# Designing a nanobody against ribonuclease VapC

The target is VapC from Pseudomonadota, a ribonuclease of the family known from bacterial toxin–antitoxin systems. The site is a largely helical surface that mixes hydrophobic and charged side chains.

Target sequence: MSAYIDTSALAKCYIREPRSLDVLDWVDAQDEVATSPLTLVEFRCVLARRRRAQQIDLQLERVALAEFDRDVQATAWRIQQDASSLFVEARQLIDLIPELPLRALDALHLAYARHYGAVSFATADKHQADAARALGIPVFTFY

Starting nanobody: DVQLVESGGGLVQPGGSLRLSCAASESLIFIRKVAWYRQGPGEQRELVAVISRKGSTNYADSVKGRFTISRDNAKNMVYLLMSNLRPEDTAVYYCNRNGLDPWGQGTQVTVSS

This is the structural model for those sequences.
């Protein structure tokens, strides 16, 4: 059984920020860590946004992206496969937790985690953590 | 960015031993994998040994049983202990983070009588 990590927490493995060591320790403690194909795109966006905000320079952006790509190629992250039902499942999650502001990409991460039976959900986003808790998934937070 | 600096190379006789050191400019606990590579004359750089944050190791077949990679997080050091050295182990040895640019200057190991 895999633990699930969203992009907000995964980014801390490649960019040294507050809680980065905690995320790295958490990843090391898991038998297998999964994420979704969304992370491939979102992580690229995270790096670009951090560079534009001058939180990282061009050299670090390039190195972090290359390291992430190599980790994916070596299956250090299990990239969950698409299933035809995942978009519908994500939409239905909004019905299950209607009091929470669940955005589209937040819902998709949860749909991947739930669909593949993730044993826990790791995030550095407070709203994502609230949503995962509401669905009864054990949550590790890194905000 | 983390810099990795190699040292400990030298001239050694066949059958001898040598320990290479890799000093990290920042704490190793943030580095997921560190590896030793080597490049012989006219050859491409080849992976020799890898060590993870957890201490899991993997070795090229050509060095299994003779070389040992280790890490000391308290000292920010990664080591390569080379035993039963052969002339074909002659190379420049590099310590690197997961095969990524940039590379250090390396440390020369020469196995010769």
């Amino acid at each position: 059984m895999s633990a699930y990590i969203d992009t907000s927490a995964l980014a801390k493995c490649y960019i040294r920020e507050p809680r980065s060591l905690d995320v790295l320790d958490w990843v090391d403690a898991q038998d297998e860590v999964a994420t979704s194909p969304l992370t491939l795109v979102e992580f690229r966006c995270v790096l670009a946004r951090r560079r534009r905000a001058q939180q990282i320079d061009l050299q670090l952006e390039r190195v972090a992206l290359a390291e992430f790509d190599r980790d994916v190629q070596a299956t250090a992250w299990r990239i969950q496969q698409d299933a035809s039902s995942l978009f519908v499942e994500a939409r239905q999650l909004i019905d299950l937790i209607p009091e929470l502001p669940l955005r589209a990409l937040d819902a998709l991460h949860l749909a991947y985690a739930r669909h593949y039976g993730a044993v826990s959900f790791a995030t550095a986003d407070k709203h994502q953590a609230d949503a995962a808790r509401a669905l009864g998934i054990p949550v590790f937070t890194f905000y | 960015d983390v810099q990795l600096v190699e040292s400990g190379g030298g001239l050694v006789q066949p059958g001898g031993s040598l320990r290479l050191s890799c000093a990290a400019s920042e704490s190793l606990i943030f580095i997921r994998k560190v590896a030793w590579y080597r490049q012989g004359p006219g050859e491409q750089r080849e992976l020799v040994a890898v060590i993870s944050r957890k201490g899991s190791t993997n070795y090229a077949d050509s060095v299994k049983g003779r070389f040992t990679i280790s890490r000391d997080n308290a000292k920010n050091m990664v080591y390569l202990l080379m035993s039963n050295l052969r002339p074909e182990d002659t190379a420049v040895y590099y310590c690197n983070r997961n095969g990524l640019d940039p590379w250090g200057q390396g440390t020369q190991v020469t196995v010769s009588s």

All structures and outcomes here are computed, and none comes from an experiment. Numbering is sequential along each chain and follows no antibody scheme.

Initially, the binder's CDR1 loop lies against the target's Arg16, Leu21 and Leu24, CDR2 meets Asp25 and Asp28, and CDR3 reaches Ala66, Glu67 and Arg70. Each variant mutates the best design so far and is compared with it.

## Leu100Ile

Problem: The binder's Leu100, in CDR3, packs against the target's Ala66 and Glu67. Is the Leu100Ile variant predicted to be a stronger binder?

Solution: Yes, stronger, and it becomes the best design so far. Ile100 touches the same residues, and the binder's Asp1 gains a hydrogen bond to the target's Gln59. Isoleucine branches nearer the backbone, which may fit this helix surface better.

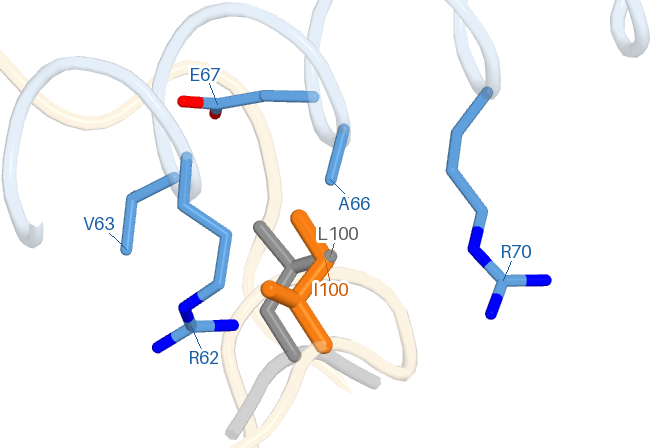
Leu100Ile beside the target's Ala66 and Glu67, with the old side chain gray, the new one orange and target residues blue. Only one of the repeated predictions is pictured each time, with dashes for its possible hydrogen bonds; the text counts only contacts that most of the models share.

## Ile29Val/Arg32Lys

Problem: In CDR1, Ile29 touches the target's Leu21, while Arg32 rests on its Leu24 and forms a salt bridge with its Asp71. Does Ile29Val/Arg32Lys improve predicted binding?

Solution: No, it's roughly neutral and is not kept. Val29 still meets Leu21. Lys32 pairs with the target's Glu67 instead, hydrogen-bonds to its Cys13 backbone and packs against its Tyr14 and Leu24. One salt bridge may simply substitute for the other.

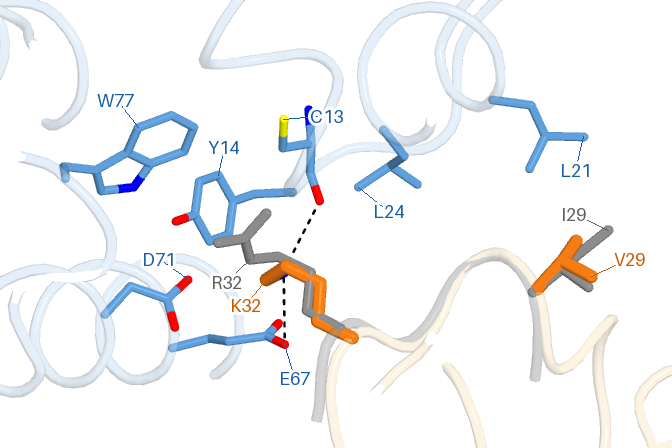
Ile29Val/Arg32Lys with the target's Cys13, Tyr14, Leu21, Leu24, Glu67 and Asp71.

## Pro102Thr

Problem: Pro102, in CDR3, has no steady target contact. Can Pro102Thr be regarded as beneficial for modelled engagement of the target?

Solution: No, it is detrimental and is dropped. Thr102 only grazes the target's Gln59. The binder's Asp1 loses its hydrogen bond to Gln59, and its Asn98 loses contact with the target's Arg70. Proline's rigid ring probably helps hold the loop in place.

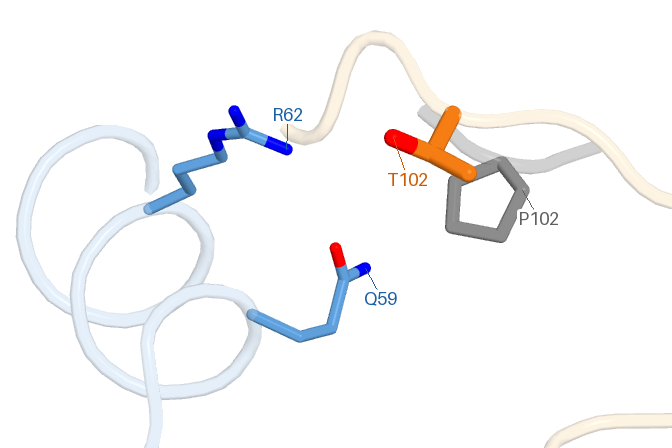
Pro102Thr near the target's Gln59 and Arg62.

## Ser27Asn/Phe30Tyr

Problem: In CDR1, Ser27 brushes the target's Arg16, and Phe30 packs against Arg16 and Leu21. Is the Ser27Asn/Phe30Tyr variant expected to hold onto the target as well as before?

Solution: Yes, and even better, so both mutations are carried forward. Asn27 now packs against Arg16 and Tyr30 keeps the ring's contacts, although the binder's Asp1 loses its bond to the target's Gln59. Fuller coverage of Arg16 may help, but neither mutation is tested alone.

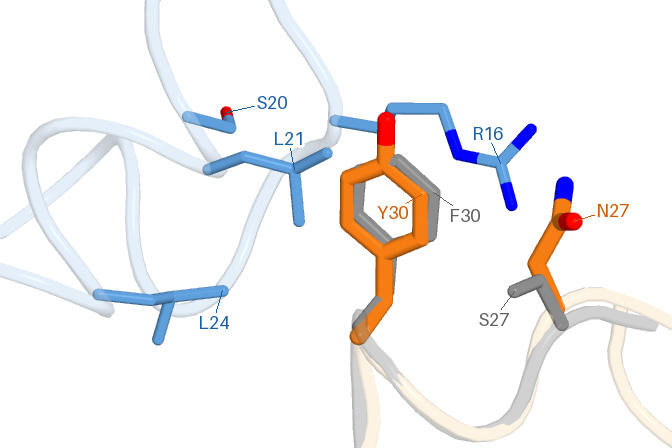
Ser27Asn/Phe30Tyr with the target's Arg16, Ser20, Leu21 and Leu24.

## Val34Met

Problem: Val34, in CDR1, makes no lasting contact with the target. Is the Val34Met variant a stronger binder in the model?

Solution: No, it binds about as well, and valine stays. Met34 also makes no steady contact, which probably explains the result. The binder's Arg32 loses a hydrogen bond to the target's Tyr14 at no evident cost.

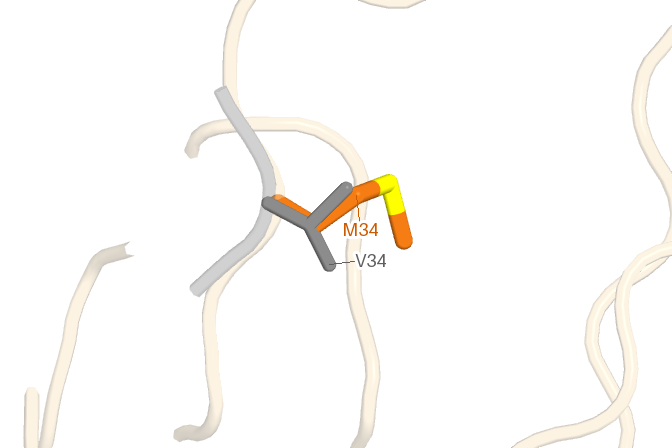
Val34Met, with no target residue close enough to be drawn.

## Ile100Leu

Problem: In the best design so far, CDR3's Ile100 touches the target's Val63, Ala66 and Glu67. Does Ile100Leu improve computed binding?

Solution: No, it makes predicted binding worse, so isoleucine stays. Leu100 keeps Ala66 and Glu67 but loses Val63. Both directions of this swap favor isoleucine, suggesting that shape matters even between equally sized hydrophobic side chains.

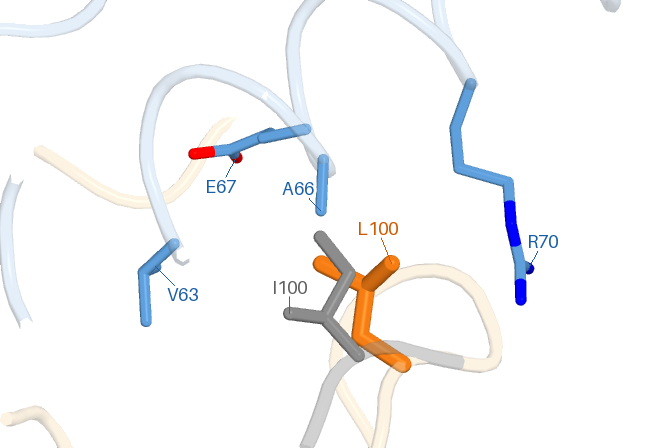
Ile100Leu with the target's Val63, Ala66, Glu67 and Arg70.

## Lys33Tyr

Problem: Lys33, in CDR1, only skims the target's Ala74. Can Lys33Tyr be considered beneficial for predicted engagement?

Solution: Yes, it is beneficial and is kept. Tyr33 makes only light contact with the target's Asp71 and Ala76, too little to explain the gain. A rigid ring may suit this position better than a flexible, charged chain.

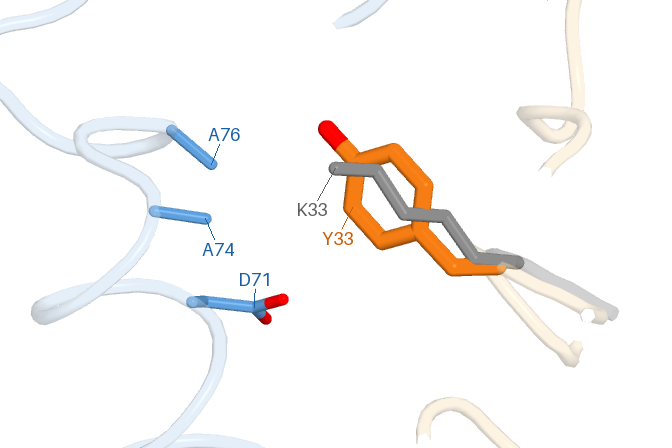
Lys33Tyr near the target's Asp71, Ala74 and Ala76.

## Val34Met beside Tyr33

Problem: CDR1's Val34 now has a tyrosine neighbor and still lacks steady target contact. Does the Val34Met variant hold on as well as before in the model?

Solution: Yes, just as well, but without a gain it is not kept. Met34 again stays out of the interface, so this position seems to tolerate either residue.

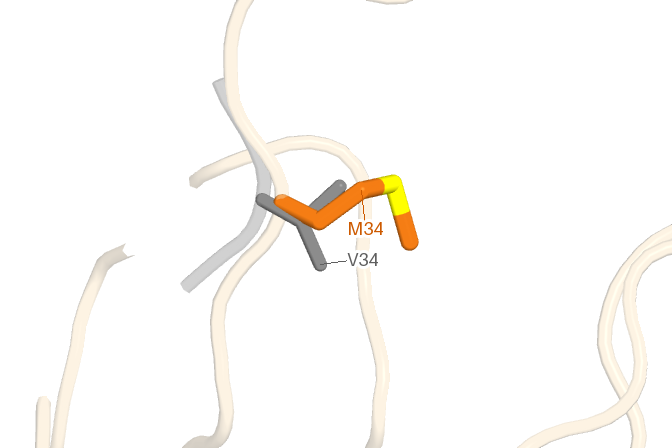
Val34Met beside Tyr33 in the sequence, with no target residue near enough to show.

## Tyr30Trp/Asn98Glu

Problem: CDR1's Tyr30 packs against the target's Arg16 and Leu21. CDR3's Asn98 touches the target's Arg70 and makes a backbone hydrogen bond to it. Is the Tyr30Trp/Asn98Glu variant predicted to bind more strongly?

Solution: Yes, and both mutations are carried forward. Trp30 adds the target's Ser20, while Glu98 forms a salt bridge with Arg70 and packs against the target's Ala66 and Glu67. The pose shifts, and the binder's Arg32 and Arg53 stop packing against the target's Leu24. The new charge pair is a plausible cause of the gain, but its effect is not isolated.

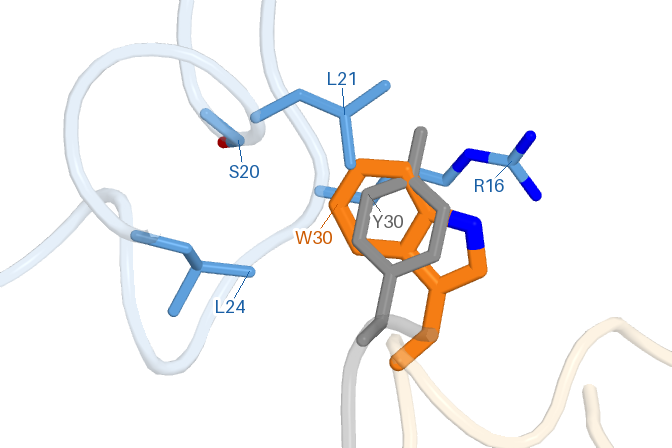
Tyr30Trp with the target's Arg16, Ser20, Leu21 and Leu24.

## Ile29Phe/Tyr33Leu

Problem: In CDR1, Ile29 grazes the target's Leu21 and Leu24. Tyr33 now packs against the target's Glu67, Arg70 and Asp71 and hydrogen-bonds to Asp71. Does Ile29Phe/Tyr33Leu improve modelled binding?

Solution: No, it makes predicted binding far worse and is discarded. The model finds no reliable pose, so new contacts are unknown. Leucine lacks tyrosine's ring and hydroxyl, and Phe29 may crowd its surroundings. Either could be responsible.

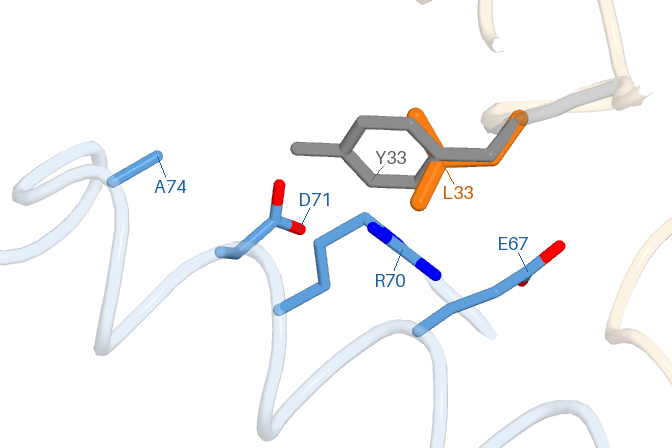
Tyr33Leu, laid onto the earlier design's pose, with the target's Glu67, Arg70, Asp71 and Ala74.

## Glu26Pro/Asp101Glu

Problem: CDR1's Glu26 forms a salt bridge with the target's Arg16, and CDR3's Asp101 brushes its Gln59. Can Glu26Pro/Asp101Glu be regarded as beneficial for computed engagement?

Solution: No, it is highly detrimental and is dropped. The binder cannot be placed with confidence. Proline removes Arg16's charge partner and constrains the backbone, making it the likelier cause, though Glu101 may contribute.

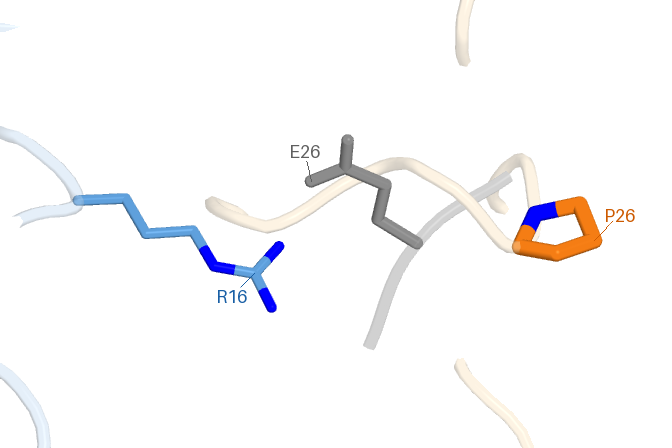
Glu26Pro, overlaid on the earlier design's pose, beside the target's Arg16.

## Arg97Trp

Problem: CDR3's Arg97 rests on the target's Val63 and forms a salt bridge with its Glu67. Is the Arg97Trp variant expected to hold on as well as before?

Solution: No, it holds on far less well, so arginine stays. No dependable pose emerges. Tryptophan cannot balance Glu67's charge, and its broad rings may not fit where a flexible arginine does.

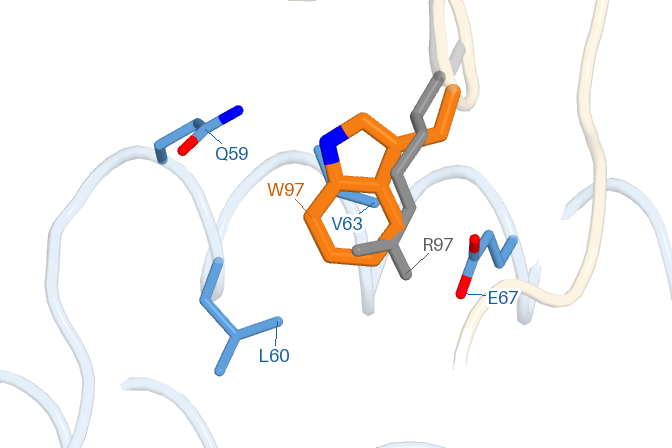
Arg97Trp, placed in the earlier design's pose, with the target's Gln59, Leu60, Val63 and Glu67.

## Trp30Tyr/Tyr33Lys

Problem: In CDR1, Trp30 covers the target's Arg16, Ser20 and Leu21, while Tyr33 engages its Glu67, Arg70 and Asp71. Is the Trp30Tyr/Tyr33Lys variant a stronger binder in the model?

Solution: No, it's a far weaker predicted binder and is not kept. Tyr30 preserves tryptophan's contacts, but Lys33 has no steady partner. Losing Tyr33 is the likelier cause, consistent with the gain from Lys33Tyr alone.

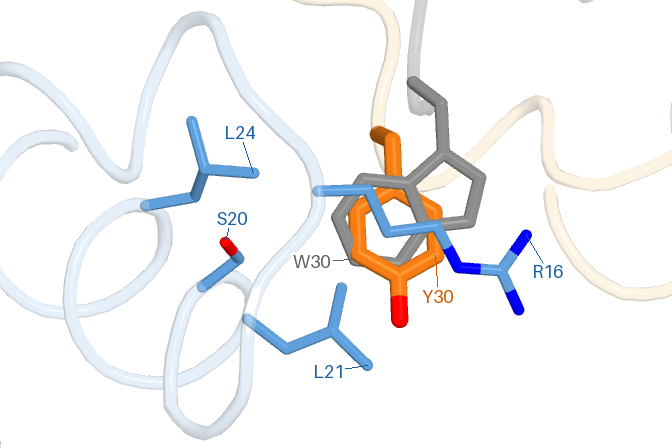
Trp30Tyr against the target's Arg16, Ser20, Leu21 and Leu24.

## Ile29Lys/Asp101Tyr

Problem: CDR1's Ile29 lightly touches the target's Leu21 and Leu24, and CDR3's Asp101 skims its Gln59. Does Ile29Lys/Asp101Tyr improve predicted binding?

Solution: No, it's roughly neutral, and the best design so far stands. Lys29 forms a salt bridge with the target's Asp25, and Tyr101 packs against Gln59 with a backbone hydrogen bond. These added contacts bring no clear gain, perhaps because they displace favorable interactions with water.

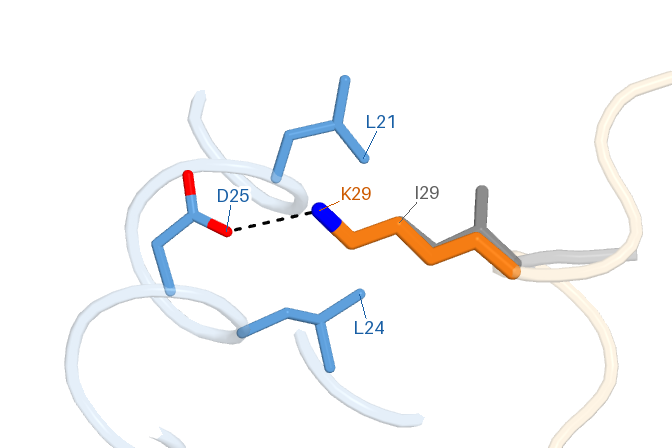
Ile29Lys with the target's Leu21, Leu24 and Asp25.

## Ile29Ala/Trp30Tyr

Problem: In CDR1, Ile29 grazes the target's Leu21 and Leu24, and Trp30 packs against its Arg16, Ser20 and Leu21. Can Ile29Ala/Trp30Tyr be considered beneficial for modelled engagement?

Solution: Yes, it is beneficial and is kept. Both positions retain their contacts. The binder's Arg53 regains packing against the target's Leu24 and hydrogen-bonds to its backbone, while the binder's Arg32 reaches the target's Cys13. Smaller side chains may let the loops settle closer, though neither mutation can take sole credit. The result also points to Tyr33Lys as the main liability in Trp30Tyr/Tyr33Lys.

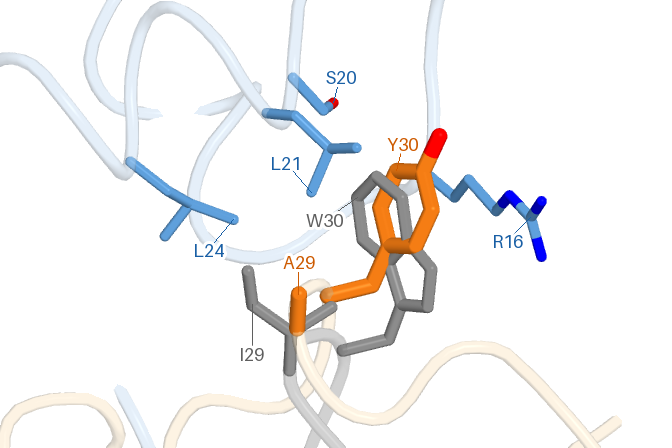
Ile29Ala/Trp30Tyr with the target's Arg16, Ser20, Leu21 and Leu24.

## The final design

The best design overall carries Ser27Asn/Ile29Ala/Phe30Tyr/Lys33Tyr/Asn98Glu/Leu100Ile. It is predicted to bind far better than the starting nanobody, with a confidently modelled interface.

Final sequence: DVQLVESGGGLVQPGGSLRLSCAASENLAYIRYVAWYRQGPGEQRELVAVISRKGSTNYADSVKGRFTISRDNAKNMVYLLMSNLRPEDTAVYYCNREGIDPWGQGTQVTVSS

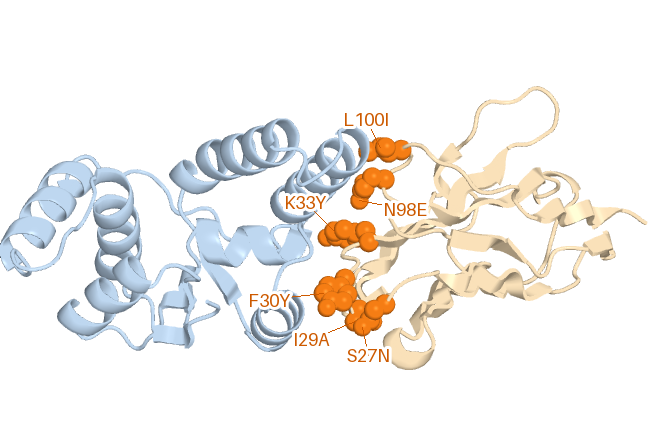
The whole final complex, with the target pale blue, the binder pale orange and side chains that differ from the start as orange spheres.

## What this target wants from a binder

The predictions favor complementary charges. The binder's Glu26 and Glu98 pair with the target's Arg16 and Arg70, and its Arg32, Arg53 and Arg97 pair with the target's Asp71, Asp25/Asp28 and Glu67, respectively. Of these, Arg97 has the most direct support, while Arg53 is never varied.

They also favor well-fitted packing: an aromatic at binder position 30 over the target's Arg16 and Leu21, tyrosine at 33 against its Glu67, Arg70 and Asp71, and isoleucine at 100 against its Val63. Alanine suffices at binder position 29, and methionine at 34 adds nothing.

The predictions argue against Arg97Trp, Pro102Thr, leucine at 100 and lysine at 33. They also disfavor Ile29Phe/Tyr33Leu and Glu26Pro/Asp101Glu, although blame within each pair remains uncertain.